Mutations in a minibinder against a hemerythrin-like domain-containing protein

The target is a hemerythrin-like domain-containing protein from Alphaproteobacteria.

Target sequence: MPCIILLLQTQHSRLFEAAQTLTHAAGAGSETWPGDLYAFRHLLIRHDRMERDVFQRLDVSTDDGLSRVFDDVLASQPGLDASAVAAAARRMSRIIEVHADAQETDLFPDLIESYRDSLRHQLGDHYARIPADQIELGEPAGA

Starting binder sequence: SEEERLESARVLLERLRRRAARIGEDPADRRAIAAAIEFVIRNRAARGQDELPPEFRELLERYR

Co-folded model of the target and the binder:
């Protein structure tokens, strides 16, 4: 249904919202924050898998995944208490915004010009139907 | 078009400058700015679109 570009843009918005949710829940010491952490990590992994696979198909050079960045940010904390998680999630909110800016402002308009609308919607339909656990992180074989 | 690509780069540069002004001295936050600029340069070069405002490289060196 949506083209692949809109799908990725939607994921960036969902990632930002999930990071903000985690920031506020952990910052307030809400009982929901461990679940919010799990949900946020899950969304990061799903986004990274889809983005990497899509970019390989569109001949876009990928960067490090946001889930790896978050793991590094968490590992730099002295512990994994609510305060540390809130600080890490707040940093991820800013990192997600920068990640999204580069793609949405510069790359995506060029992809729209470079690839036919029918191809972009075909890819969007394909990835919209696949659960994240079925997106294989295969070897980069020029796919 | 070339004009549209230059305008996109200028819009991105202003957004990155605003975000950089709000980022503290944390190395991870600084690396995110640098990584975004490197991503743009790398992918434009791969598609033969390497005309960028020189301020991109200036910002990259500042945050690298």

All structures and outcomes described here are computed predictions, and none has been checked by experiment.

Each trial is compared with the template, the best design up to that point. Trial 1 makes the mutation Ser8→Arg in the binder's first helix, where serine only grazes target Thr105 and Asp106. With the starting design as the baseline, the mutation raises predicted affinity. Arg8 rests against target Pro109 and forms salt bridges with Asp110 and Glu113, while binder Arg5 loses its own bridge to Glu113. The longer side chain probably helps by reaching a surface that serine cannot. This variant becomes the template.

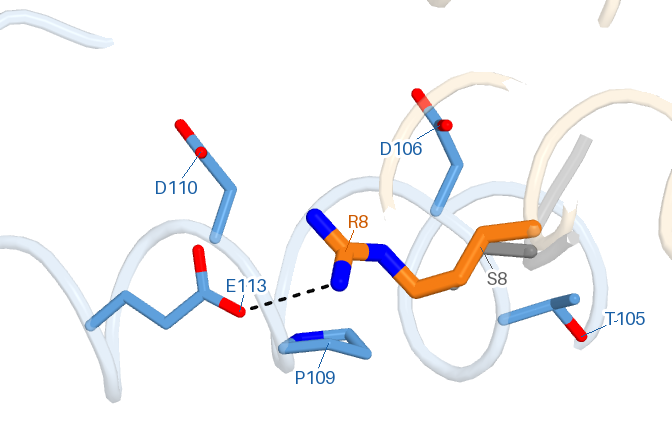
Ser8→Arg with target Thr105, Asp106, Pro109, Asp110 and Glu113, showing the old side chain in gray, the new one in orange and target residues in blue. Here and below, any dashes link polar atoms that lie close in one sampled model; a bond that most other predictions lack is treated as absent in the text.

Trial 2 tests Ala35→Gly in the second helix, at a position with no lasting target contact. Modelling suggests unchanged binding, and the template is retained. Glycine makes no contact either. It generally favors a helix less than alanine does, but no such cost is apparent here.

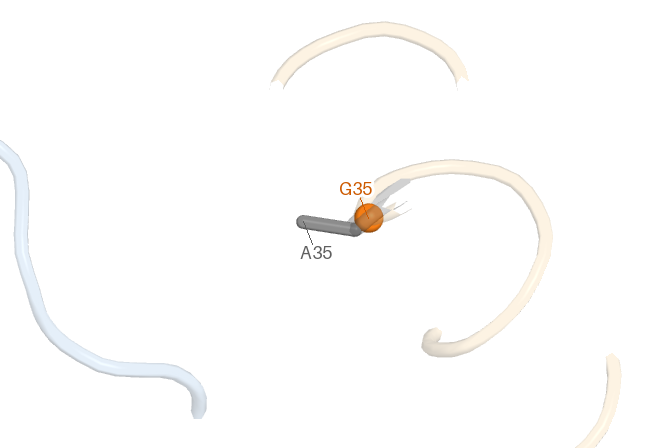
Ala35→Gly, with no target residue near enough to be drawn.

Trial 3 introduces Arg19→Asn in the first helix. The arginine lies against target Glu97 and Val98 and forms salt bridges with Glu97 and Asp101. The prediction is essentially no change from the template, which stays in place. Asn19 still touches Val98 and hydrogen bonds to Asp101, while binder Gln49 loses its hydrogen bond to target Asp110. A neutral polar group seems an adequate partner for this acidic patch.

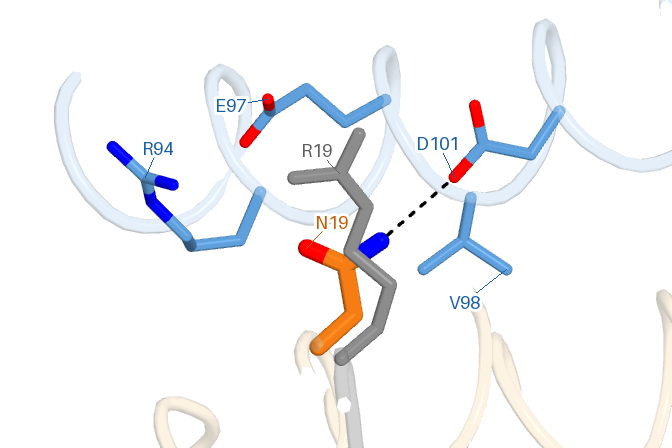
Arg19→Asn with target Arg94, Glu97, Val98 and Asp101.

Trial 4 makes Phe39→Gln in the second helix, replacing a ring that nestles among target Phe55, Val60, Gln103 and Leu107. Predicted binding stays about where it was, so the mutation is not kept. Gln39 trades that packing for a hydrogen bond to the backbone of target Ser61. Elsewhere, binder Ile23 and Ala28 gain contacts with target Arg94 and Asp72, binder Arg22 approaches the like-charged Arg94, and binder Val40 leaves target Asp106. The new contacts may offset the loss of the ring.

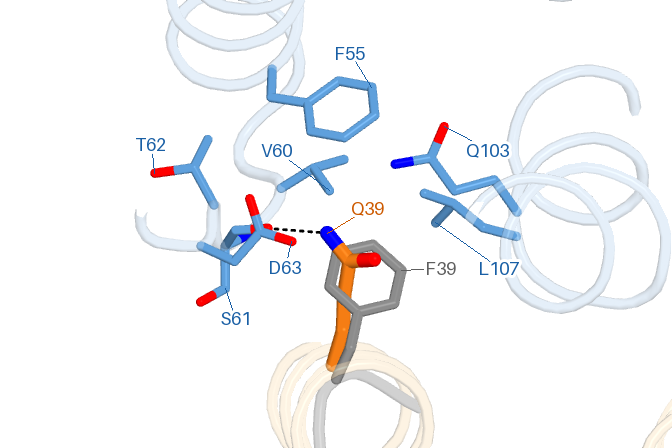
Phe39→Gln with target Phe55, Val60, Ser61, Thr62, Asp63, Gln103 and Leu107.

Trial 5 tests Gln49→Val in the loop after the second helix, where glutamine hydrogen bonds to target Asp110. The binder is expected to hold the target much as before, and the template stands. Valine's side chain cannot make that bond and finds no other steady contact. The bond probably contributes little, as is common where water competes for polar groups.

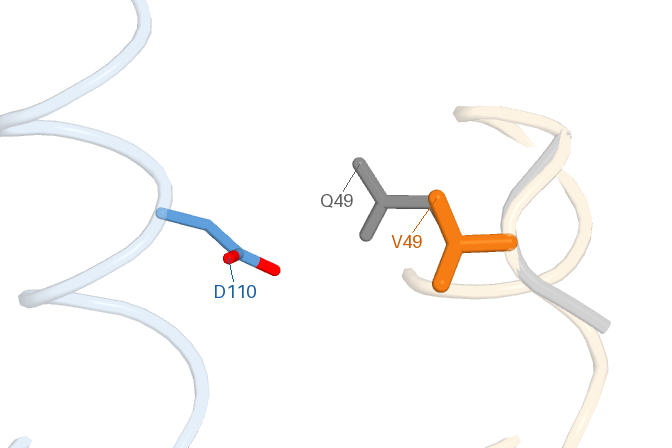
Gln49→Val with target Asp110.

Trial 6 introduces Arg47→Ala in the second helix, where arginine forms a salt bridge with target Asp110. The variant shows unchanged binding in the model and is not carried forward. Alanine has no persistent contact with the target. As in the previous trial, an individual link to Asp110 appears dispensable.

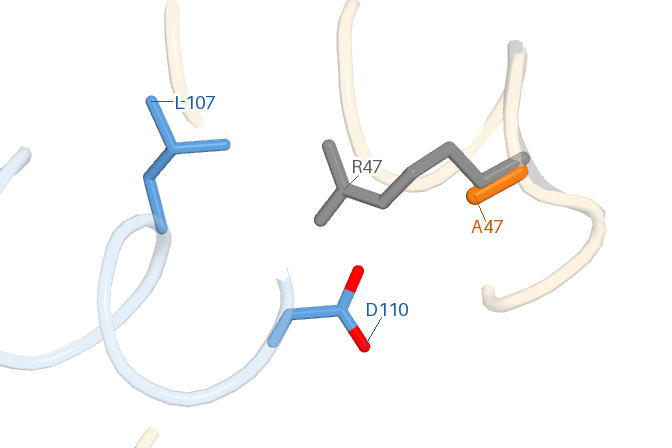
Arg47→Ala with target Leu107 and Asp110.

Trial 7 makes Val40→Gln in the second helix, where valine sits against target Asp106. Relative to the template, the mutation sharply lowers predicted affinity and is discarded. Gln40 hydrogen bonds to the backbone of target Ala102 but no longer packs against Asp106. Binder Arg8 now touches Asp106 and forms a salt bridge with it, and binder Ile23 meets target Arg94. Losing the close fit between position 40 and Asp106 may matter, although the contacts do not account for so large a drop.

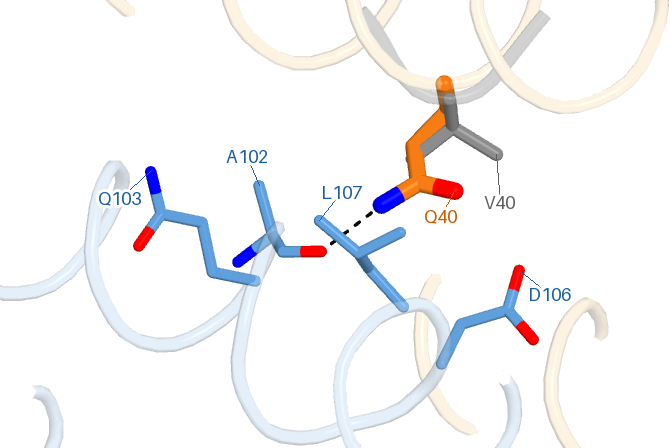
Val40→Gln with target Ala102, Gln103, Asp106 and Leu107.

Trial 8 tests Arg5→Lys in the first helix, where the template's arginine only brushes target Asp110. The calculation suggests similar binding, and arginine is retained. Lys5 lightly touches both Asp110 and Glu113 of the target. Exchanging one long, positive side chain for another presumably matters little at so loose a contact.

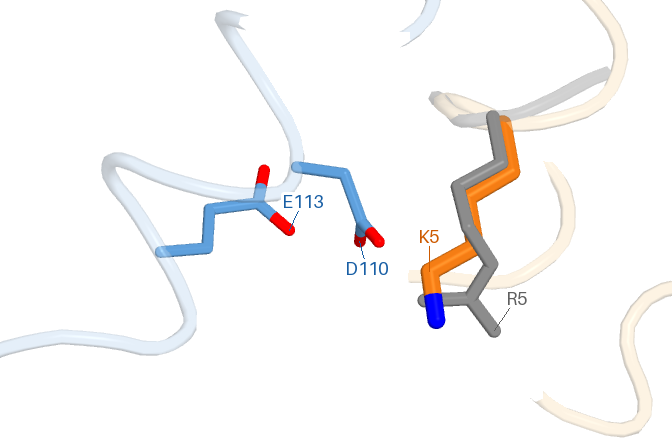
Arg5→Lys with target Asp110 and Glu113.

Trial 9 introduces Ala36→Gln in the second helix. The alanine makes only faint contact with target Val98 and Ala102. The result is a predicted regression from the template, so the mutation is dropped. Gln36 presses against target Val98, His99 and Ala102, but binder Ile33 loses its packing with Val98, and binder Val40 its packing with Asp106. The larger side chain probably acts as a wedge, gaining contacts of its own while lifting its neighbors off the target.

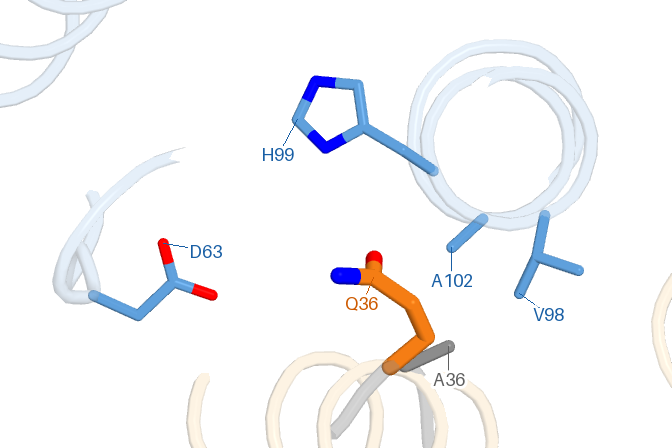
Ala36→Gln with target Asp63, Val98, His99 and Ala102.

Trial 10 makes Asp29→Glu near the start of the second helix, where the template's aspartate forms a salt bridge with target Arg91. Here, predicted binding gets better. Glu29 lies along both Arg91 and Arg94 of the target, and its salt bridge is with Arg94. The charge is the same, so the benefit likely comes from the extra methylene group, which adds reach and surface for contact with the two arginines. The design carrying Ser8→Arg/Asp29→Glu becomes the template.

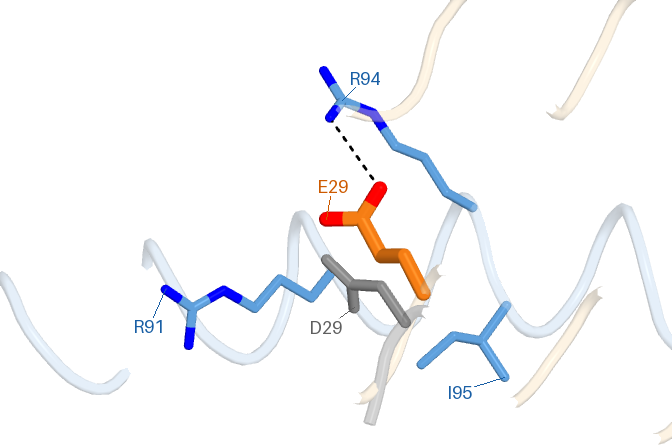
Asp29→Glu with target Arg91, Arg94 and Ile95.

Trial 11 tests Val40→His, again replacing the second-helix valine that rests on target Asp106. By prediction, the binder may well bind just as before, and valine is kept. His40 preserves the packing against Asp106. Binder Arg8 adds a contact and salt bridge with that residue, binder Arg15 gains packing with target Thr105, and binder Leu12 loses touch with target Ala102. Histidine is both larger and more polar than valine, so neither property alone seems to explain the glutamine result. Staying against Asp106 may be the difference.

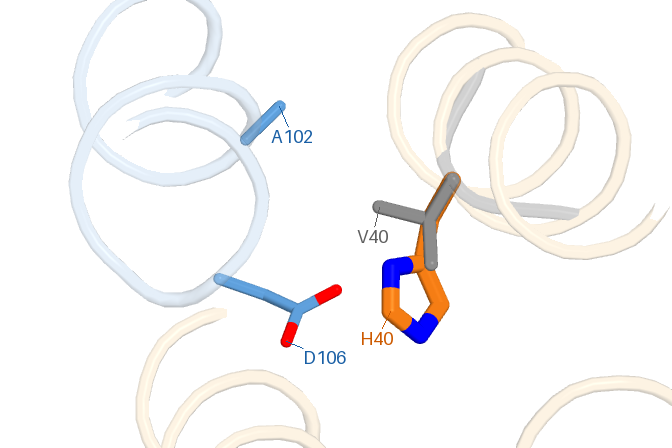
Val40→His with target Ala102 and Asp106.

Trial 12 introduces Ala36→Met, at the second-helix alanine that skims target Val98 and Ala102. The variant shows greatly reduced binding in the model and is set aside. Like glutamine, methionine packs against target Val98, His99 and Ala102, and binder Val40 again comes away from target Asp106. A new contact between binder Glu29 and target Ile95 does not make up the loss. Since a polar and a nonpolar replacement both fare worse, size is the likely problem.

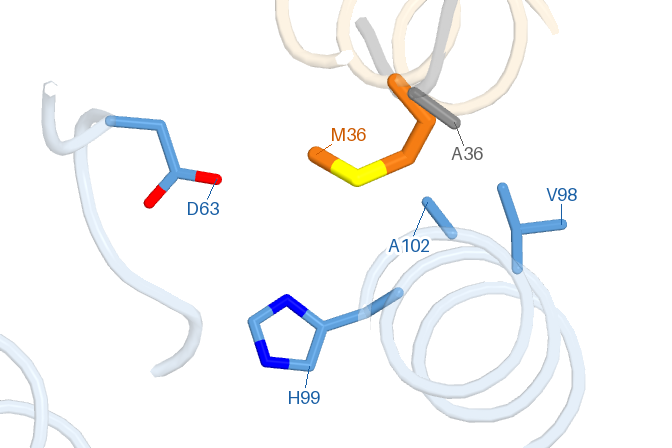
Ala36→Met with target Asp63, Val98, His99 and Ala102.

Trial 13 makes Glu4→Lys in the first helix, where glutamate lies close to the similarly charged target Glu113. The mutation keeps predicted affinity at about the template's level and is not adopted. Lys4 removes the like-charge pairing but has only a glancing contact with Glu113. This end of the helix is probably too loosely engaged for the sign of the charge to count.

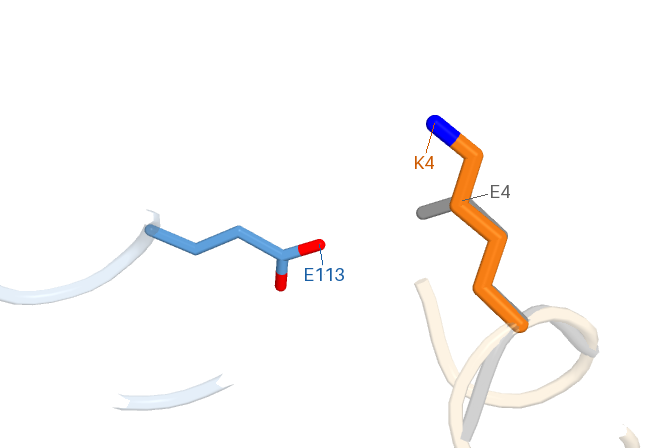
Glu4→Lys with target Glu113.

Trial 14 tests Arg8→Glu in the first helix. In the current template, this arginine rests on target Pro109 and forms a salt bridge with Glu113. Modelling suggests little change in binding, and Arg8 stays. Glu8 loses the bridge but still packs against Pro109. Binder Arg5 now touches target Asp110 and engages Asp106 through a salt bridge and a backbone hydrogen bond, while binder Arg15 loses its hydrogen bond to target Thr105. The gain in trial 1 may therefore owe more to reaching Pro109 than to positive charge, though Arg5 could also be compensating.

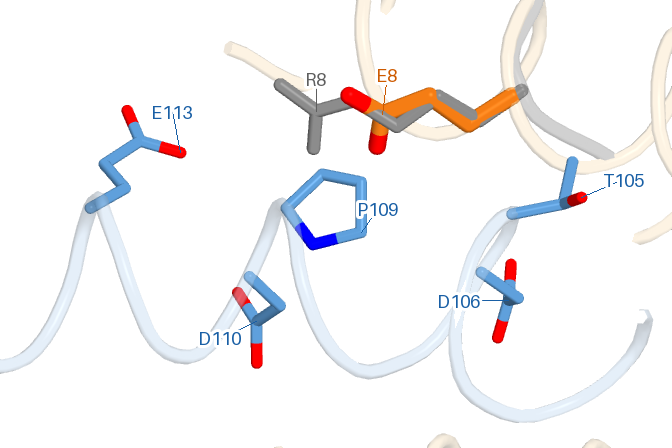
Arg8→Glu with target Thr105, Asp106, Pro109, Asp110 and Glu113.

Trial 15 introduces Arg42→Ile in the second helix. The arginine lies against a target loop, hydrogen bonding to Ser61 and to the backbone of Thr62. No appreciable change from the template is predicted, and the mutation is left out. Ile42 makes neither bond and only grazes Ser61, while binder Glu29 gains a contact with target Ile95. The arginine's bonds to this loop appear to add little overall.

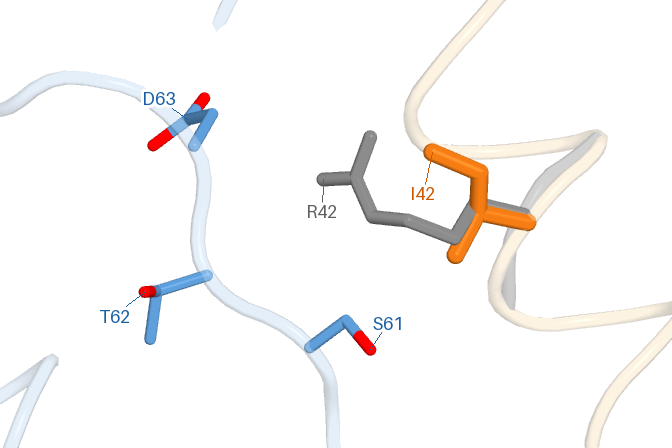
Arg42→Ile with target Ser61, Thr62 and Asp63.

Trial 16 makes Ala32→Asp in the second helix, where alanine fits against target Ile95 and Val98. In this case predicted binding gets much worse, and alanine is retained. Asp32 forms a salt bridge with target Arg91 but gives up both nonpolar contacts. Binder Asp26 loses its packing with Arg91, while the backbone of binder Ala28 gains a hydrogen bond to it. Binder Arg15 exchanges its packing with target Asp101 and its hydrogen bond to Thr105 for a salt bridge with Asp101. A carboxylate is costly to bury against nonpolar side chains, which probably disturbs the fit more than the new polar links can repay.

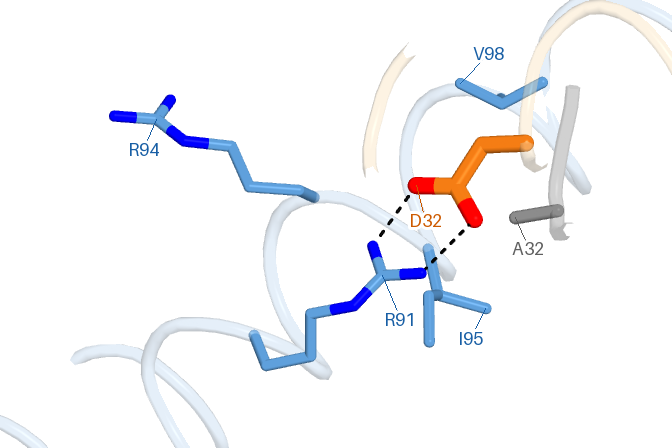
Ala32→Asp with target Arg91, Arg94, Ile95 and Val98.

Trial 17 tests Arg15→Lys in the first helix, where arginine leans on target Asp101 and hydrogen bonds to Thr105. The binder is expected to bind about as well as before, so the template stands. Lys15 reproduces both interactions, which suggests that either long side chain with a hydrogen bond donor at its tip will serve.

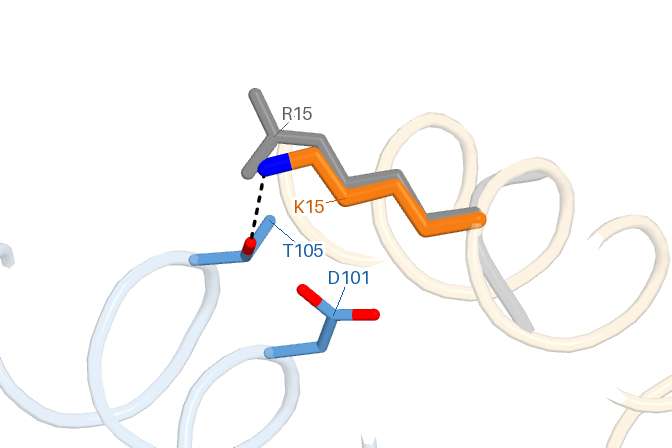
Arg15→Lys with target Asp101 and Thr105.

Trial 18 introduces Arg22→Asp in the first helix, where arginine makes only a passing contact with target Arg94. The variant shows essentially unchanged predicted binding and is not kept. Asp22 has no stable target contact, although binder Glu29 picks up one with target Ile95. Aspartate is probably too short to pair with Arg94 from here, despite its complementary charge.

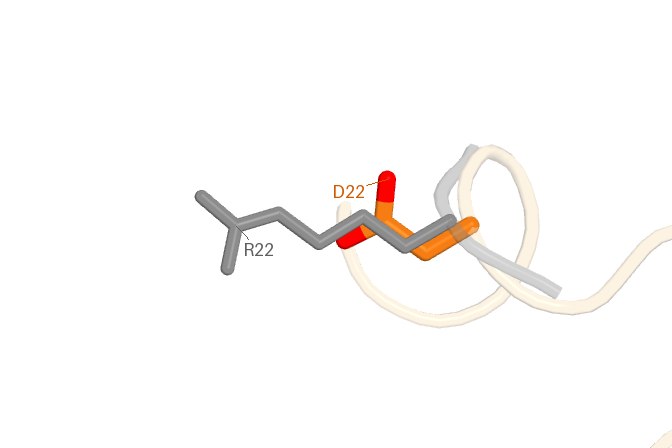
Arg22→Asp, with no target residue within drawing range.

The best design overall carries Ser8→Arg/Asp29→Glu. Its interface is modelled with confidence, and it is predicted to bind far better than the starting design.

Final binder sequence: SEEERLERARVLLERLRRRAARIGEDPAERRAIAAAIEFVIRNRAARGQDELPPEFRELLERYR

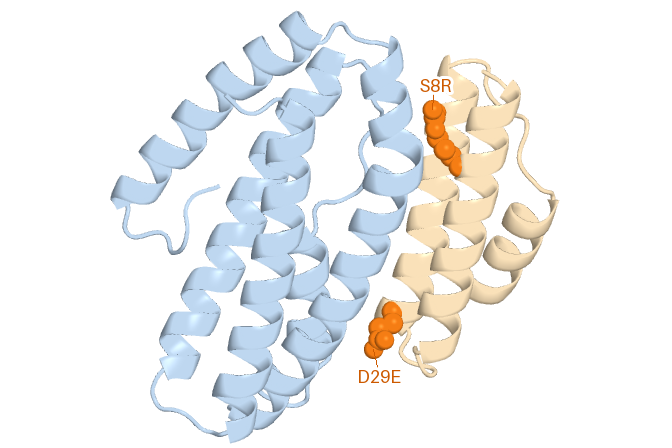
The whole final complex, with the target in pale blue, the binder in pale orange and the side chains that differ from the start as orange spheres.

The predictions favor a binder that lies closely along the target's helical surface from Arg91 to Glu113. The most sensitive positions tested are 32, 36 and 40, on one face of the binder's second helix. Alanine suits position 32, against target Ile95 and Val98, and position 36, opposite Val98 and Ala102. Position 40 appears to need a side chain that stays against target Asp106, as valine and histidine do. Binder Val11, Leu12 and Ile33 supply further packing, but their importance is untested.

The predicted gains come from longer side chains at the ends of this surface: glutamate at binder position 29, lying along target Arg91 and Arg94, and arginine at position 8, reaching target Pro109, where glutamate does about as well. Binder positions 15, 19, 39, 42, 47 and 49 each tolerate the one replacement tried despite their target contacts, as do the more loosely engaged positions 4, 5, 22 and 35. The changes to avoid, according to the predictions, are aspartate at 32, added bulk at 36 and glutamine at 40, each of which makes new contacts at the expense of existing packing.